Scientist: The target is a RelE/ParE family toxin from a type II toxin-antitoxin system in Bacillota, and the binder is an antibody Fv.

Target sequence: MLFVIEYYTENGICPVFDFIKDQSPKEQAKILREIDLLEEFGLSLGLPHIKKIQGYEDLWELRIKHSSNNFRIFYFCYTGGRFVLLHGIRKTTGKTPSKDLKIADKRRIKYLERSD

Starting design: VH: QVQLVQSGAEVKKPGASVKVSCKGSGYDFTKSYTHWVRQAPGQRLEWIGEIHPLFGVAKYNQKFKGRVTLTVDISASTAYMELSSLRSEDTAVYYCARGRAGRGRAMDIWGQGTLVTVSS VL: DVVMTQSPLSLPVTPGEPASISCRSSQSLLLIEDMIFLNWYLQKPGQSPQLLIYGVSKRASGVPDRFSGSGSGTDFTLKISRVEAEDVGVYYCMQGLSDILTFGQGTKVEIK

Where on the toxin does the antibody sit?

Colleague: On a mostly helical surface. It includes a hydrophobic patch around Y7, F17, I20 and L32, a charged stretch with R33, D36, E39 and E40, and a second hydrophobic patch at L37, F41 and L45, which leads into a loop. Every structure and binding effect here comes from computation rather than experiment. Numbering runs sequentially along each chain, and antibody residues are marked VH or VL.

Scientist: In the first round, do VH R103Y and VL I32K make the antibody bind better?

Colleague: Yes, predicted binding goes up, and this variant becomes the reference, the design that new mutations build on and are compared with. In CDR-L1, VL I32 only grazes target L45 and L47, whereas lysine hydrogen-bonds to both backbones and rests against L45. In CDR-H3, VH R103 skims target L2 and E40, while tyrosine settles against L2. Lysine's long reach and terminal amine plausibly suit exposed backbone, but either mutation could be responsible.

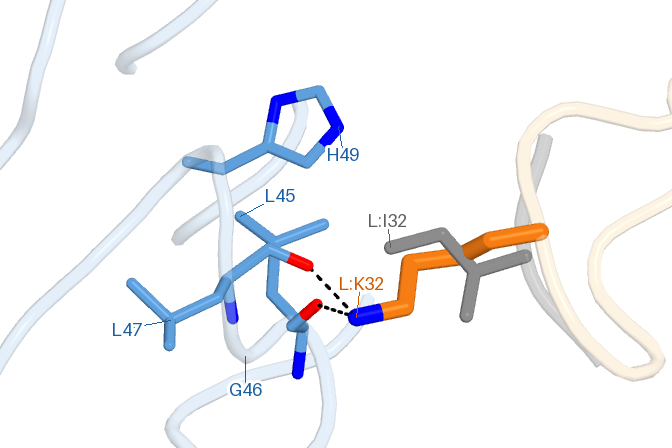
VL I32K near target L45, G46, L47 and H49, with the old side chain gray, the new one orange and target residues blue. Dashes in these pictures mark polar contacts in a single prediction; a bond that most other predictions lack is treated as absent in the text.

Scientist: How is binding affected by VH F55L with VL L31G?

Colleague: Very negatively, in the prediction. VH F55, in CDR-H2, nestles among target Y7, F17, I20, K21 and L32, with a backbone hydrogen bond to K21. VL L31, in CDR-L1, leans on target L37. The variant can't be placed reliably, so its contacts are unknown, but trimming hydrophobic bulk at both patches is a likely cause. The reference stays.

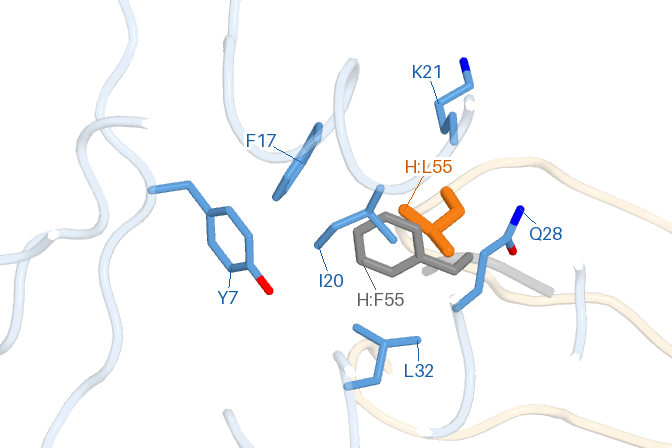
VH F55L with target Y7, F17, I20, K21, Q28 and L32.

Scientist: Is VH Y33I likely to make the antibody stickier?

Colleague: No, it is predicted to be less sticky, so tyrosine stays. This CDR-H1 residue lies against target D36 and hydrogen-bonds to it. Isoleucine is shorter, has no hydroxyl and hardly reaches D36, which suggests the carboxylate is better served by a hydrogen-bond donor.

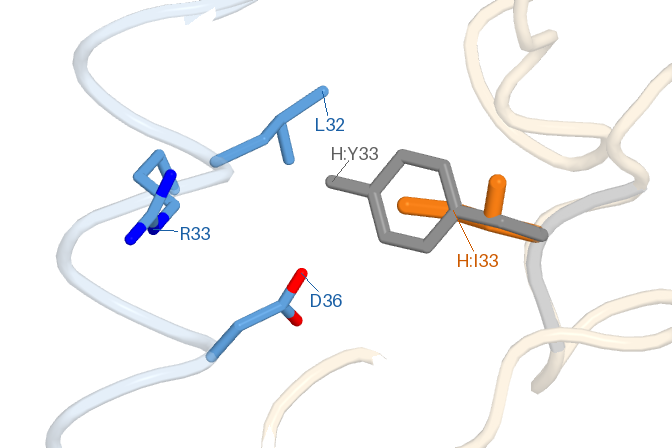
VH Y33I with target L32, R33 and D36.

Scientist: Is the VH Y103L variant a weaker or stronger partner?

Colleague: Apparently neither, as modelled, and the reference is unchanged. Leucine gives up tyrosine's contact with target L2 and just brushes target E40. A backbone hydrogen bond from VL G96 to target R33 also disappears. Neither lost contact seems to count for much.

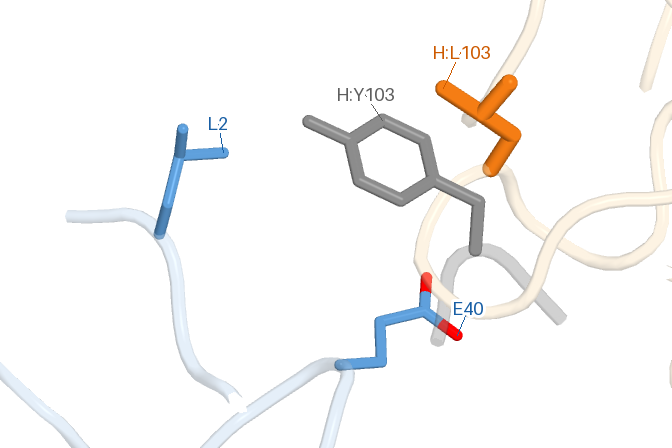
VH Y103L with target L2 and E40.

Scientist: Does VH P53N gain or lose affinity compared with the reference?

Colleague: It gains predicted affinity and becomes the new reference. Neither proline nor asparagine at this CDR-H2 position keeps a steady contact with the toxin. Elsewhere, VH A101 picks up target E39, and VL G96 loses its backbone hydrogen bond to target R33. The contacts don't clearly explain the gain, though removing proline's backbone constraint may let the loop settle better.

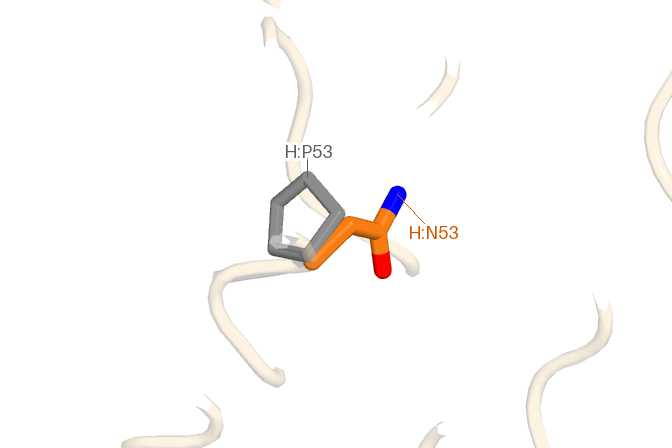
VH P53N, with no target residue close enough to be drawn.

Scientist: Is binding worse or better with VH F55D and VL F37I?

Colleague: Far worse, by the computation, so neither is kept. In the reference, VH F55 fills the patch around target F17, and VL F37, in CDR-L1, meets target F41. No dependable arrangement emerges for the variant. Burying a charged aspartate among hydrophobic residues is probably costly, although both aromatic rings go at once.

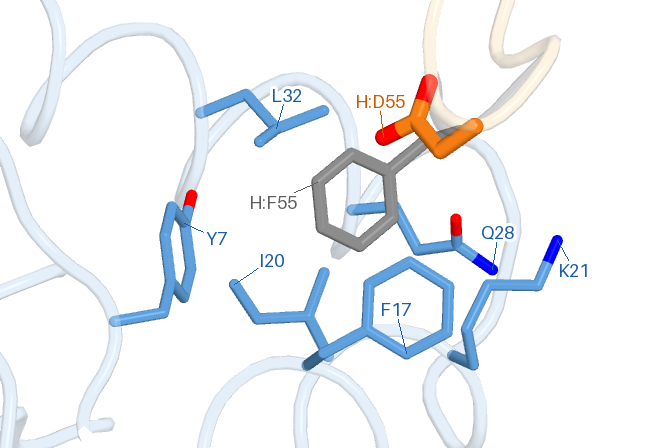
VH F55D, laid onto the earlier design's pose, with target Y7, F17, I20, K21, Q28 and L32.

Scientist: Does VH Y103S make it bind better?

Colleague: No, predicted binding stays about the same, and tyrosine remains. In the current reference it only brushes target E40. Serine sits against E40 and forms a backbone hydrogen bond with it, and VL L31 reaches target H49. However, VH G104 loses its own backbone bond to E40, and VH A101 comes away from target D36 and E39. The gains and losses may simply cancel.

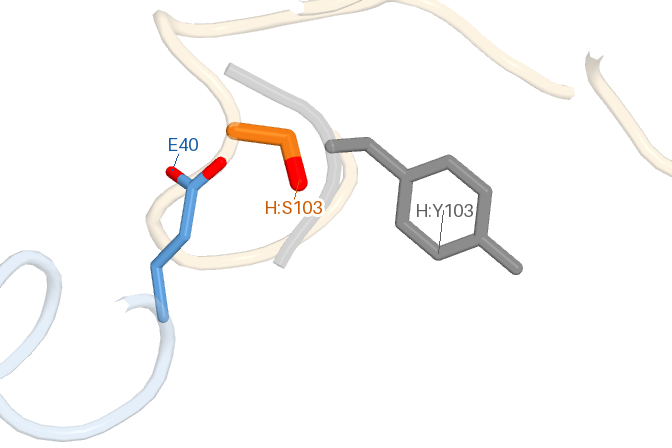
VH Y103S with target E40.

Scientist: How do VL M35I and VL F37Y affect binding?

Colleague: Negatively, in the prediction, so the reference holds. VL M35, in CDR-L1, spans target F41 and L45, while isoleucine keeps only F41. VL F37 also presses on F41, but tyrosine makes only glancing contact with target L37, E40 and F41. A shorter, branched residue and an added hydroxyl together seem to cover this greasy patch less well.

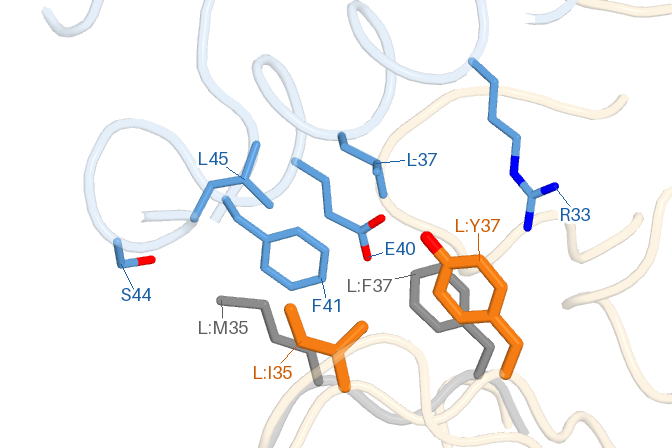
VL F37Y and VL M35I with target R33, L37, E40, F41, S44 and L45.

Scientist: Are VH L54F and VH F55V likely to make it stickier?

Colleague: No, the expectation is less sticky, and both are dropped. At VH 54, phenylalanine keeps leucine's contact with target F17 and adds Y7. At VH 55, valine retains target F17, L32 and the backbone bond to K21, but loses the packing against Y7, I20 and K21. A ring next door apparently can't substitute for one at VH 55.

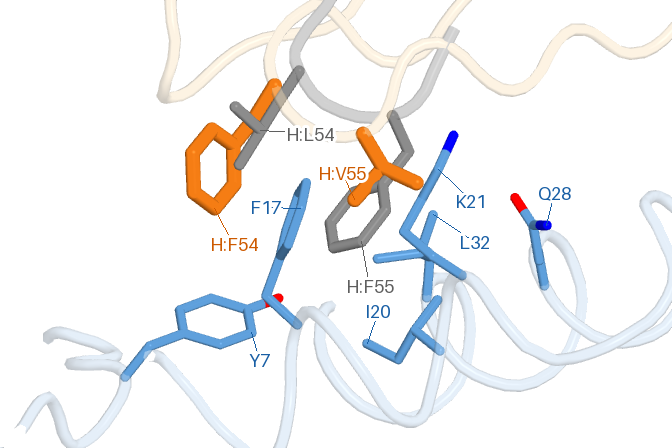
VH F55V and VH L54F with target Y7, F17, I20, K21, Q28 and L32.

Scientist: Is the variant with VH V57N and VL K32H a weaker or stronger partner?

Colleague: Weaker, it appears from the modelling, so it isn't adopted. VH V57, in CDR-H2, rests on target Q28 and A29. Asparagine stays against A29 and hydrogen-bonds to Q28 and the backbone of target P25. Histidine at VL 32 keeps the bond to target L45's backbone, loses the one to L47 and, along with VL L31, gains target H49. The new polar bonds may not repay the cost of shedding water, or the L47 bond may matter more; this round can't separate the two.

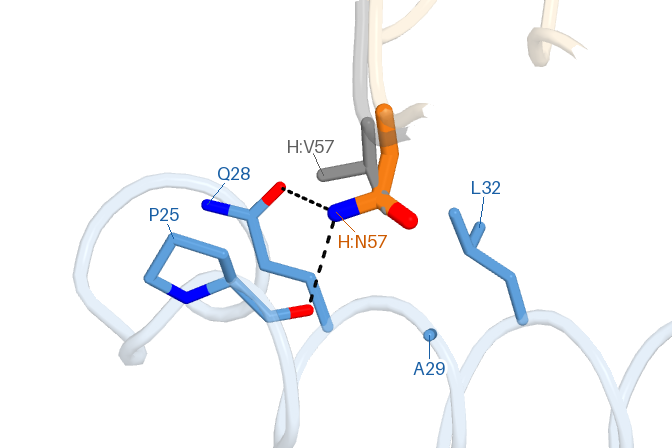
VH V57N with target P25, Q28, A29 and L32.

Scientist: Does VL L31V with VL F37W gain or lose affinity?

Colleague: It loses predicted affinity, and the reference stands. Valine at VL 31 scarcely reaches target L37, where leucine sits snugly. Tryptophan at VL 37 trades target F41 for R33, L37 and E40 and hydrogen-bonds to E40, while VH G104 loses its backbone bond there. The larger ring's new contacts seemingly don't make up for what the pair gives away.

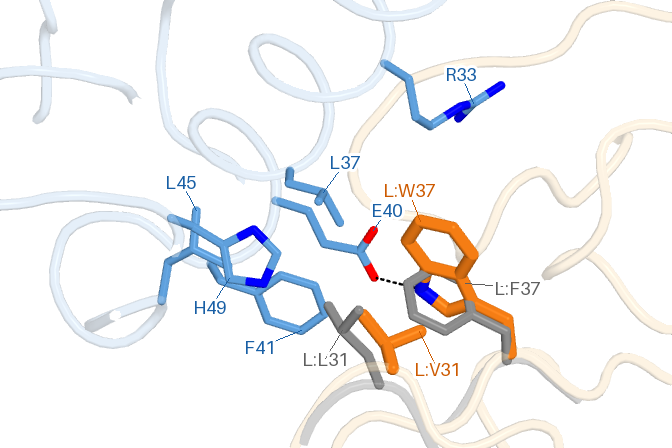
VL F37W and VL L31V with target R33, L37, E40, F41, L45 and H49.

Scientist: Is binding worse or better with VH F55Y and VH V57L?

Colleague: Much worse, as computed, so neither carries forward. The antibody shifts on the toxin. Tyrosine at VH 55 keeps only target Y7, hydrogen-bonding to its backbone, while leucine at VH 57 leaves target Q28 and A29 and takes over phenylalanine's patch. VH Y33, H52 and L54 lose their packing against target D36, L32 and F17, respectively. VH Y33 gains a bond to target E39 and VH K59 meets target L32, but VH E50 ends up near target D36, where the negative charges may repel. Filling the patch seems insufficient when the surrounding fit is disturbed.

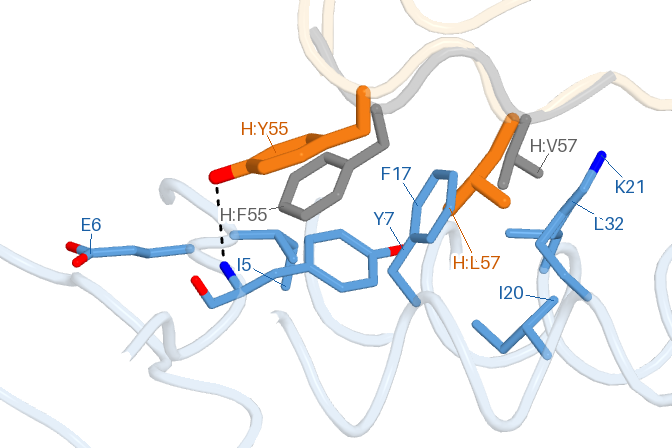
VH F55Y and VH V57L, with the old binder laid onto the new pose, near target Y7, F17, I20, K21 and L32.

Scientist: Do VH Y33W and VL F37I improve binding?

Colleague: No, predicted binding falls sharply, and the reference stays. Tryptophan at VH 33 still hydrogen-bonds to target D36, but lies against L32 and R33 instead. Isoleucine at VL 37 loses target F41 and finds no lasting partner. Losing that aromatic pairing is a plausible cost, though tryptophan's bulk could contribute.

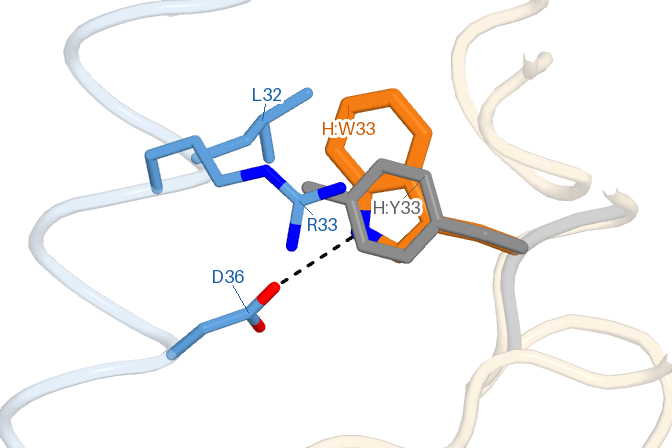
VH Y33W with target L32, R33 and D36.

Scientist: How is binding affected by VL E33H and VL L97Y?

Colleague: It isn't, really, according to the prediction, so neither is taken up. At VL 33, in CDR-L1, glutamate and histidine both just skim target S44. VL L97, in CDR-L3, has no stable contact, and tyrosine only grazes target R33. Both positions look peripheral.

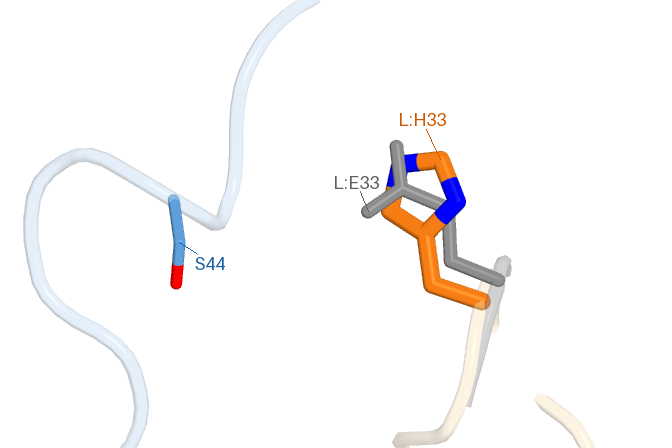
VL E33H with target S44.

Scientist: Is VH F55V with VL L31N likely to be stickier?

Colleague: No, it is expected to be far less sticky and is set aside. VH F55 covers the patch around target F17 and VL L31 touches target L37, but the variant has no trustworthy modelled position. The drop is larger than when VH F55V accompanies VH L54F, perhaps because a small valine and a polar asparagine undermine both hydrophobic patches together.

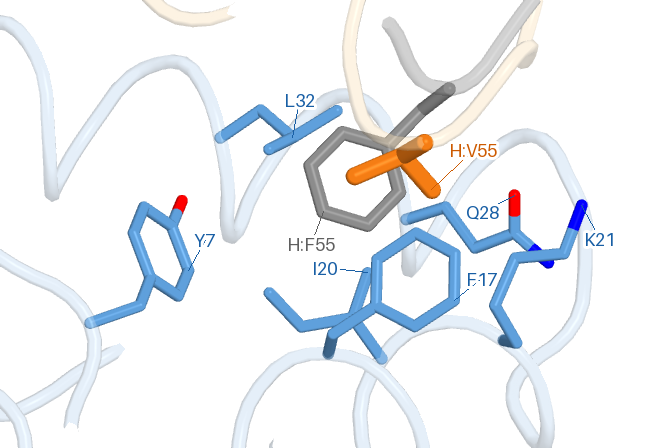
VH F55V with target Y7, F17, I20, K21, Q28 and L32.

Scientist: Do VH L54I and VL K32P make a weaker or stronger partner?

Colleague: A much weaker one, the prediction suggests, so the reference remains. Isoleucine at VH 54 touches target F17 as leucine does. Proline at VL 32 loses the hydrogen bonds to the backbone of target L45 and L47 with nothing steady in their place, and VL L31 comes off target L37. Proline has no donor and may distort CDR-L1, although it isn't tested alone.

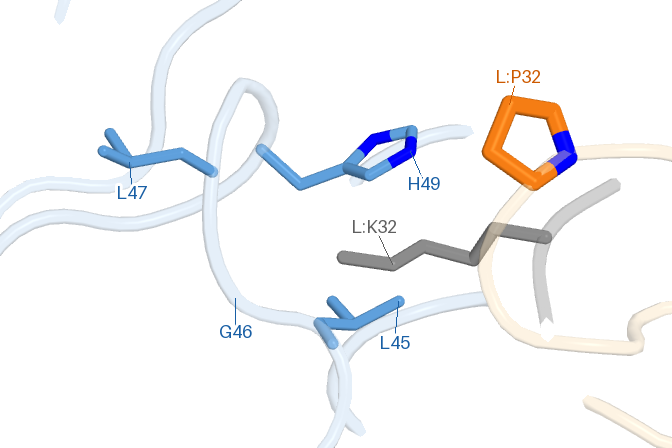
VL K32P with target L45, G46, L47 and H49.

Scientist: Which design comes out best overall?

Colleague: The one carrying VH P53N, VH R103Y and VL I32K. It is predicted to bind far better than the starting design, with a confidently modelled interface.

Final design: VH: QVQLVQSGAEVKKPGASVKVSCKGSGYDFTKSYTHWVRQAPGQRLEWIGEIHNLFGVAKYNQKFKGRVTLTVDISASTAYMELSSLRSEDTAVYYCARGRAGYGRAMDIWGQGTLVTVSS VL: DVVMTQSPLSLPVTPGEPASISCRSSQSLLLKEDMIFLNWYLQKPGQSPQLLIYGVSKRASGVPDRFSGSGSGTDFTLKISRVEAEDVGVYYCMQGLSDILTFGQGTKVEIK

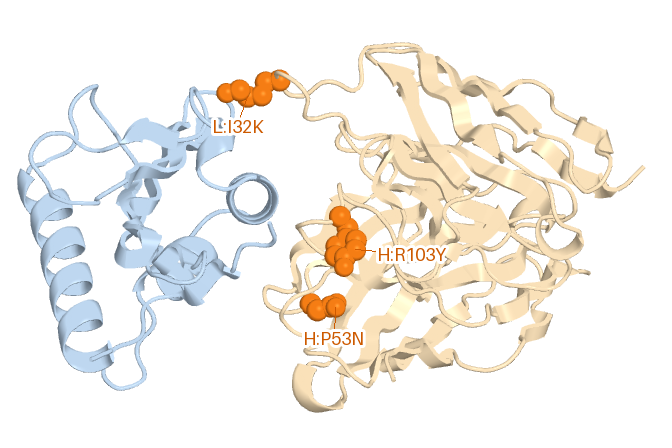
The whole final complex, with the target pale blue, the binder pale orange and the side chains that differ from the start as orange spheres.

Scientist: So what does this target want from a binder?

Colleague: The predictions favor covering both hydrophobic patches. Phenylalanine at VH 55 fits against target Y7, F17, I20, K21 and L32, flanked by VH L54 and V57. VL L31, M35 and F37 supply aliphatic, flexible and aromatic side chains for target L37, F41 and L45. They also favor well-placed hydrogen-bond donors: tyrosine at VH 33 for target D36, and lysine at VL 32 for the backbone of target L45 and L47. Asparagine is preferred to proline at VH 53, while VH 103, VL 33 and VL 97 tolerate some variety.

They disfavor variants that shrink VH 55 or make it polar, shorten VL 31, replace VL F37, remove the donor at VH 33 or put proline at VL 32. Most of that evidence comes from paired mutations, so each one's share is uncertain. Across these predictions, extra contacts tend not to help when they displace the existing fit.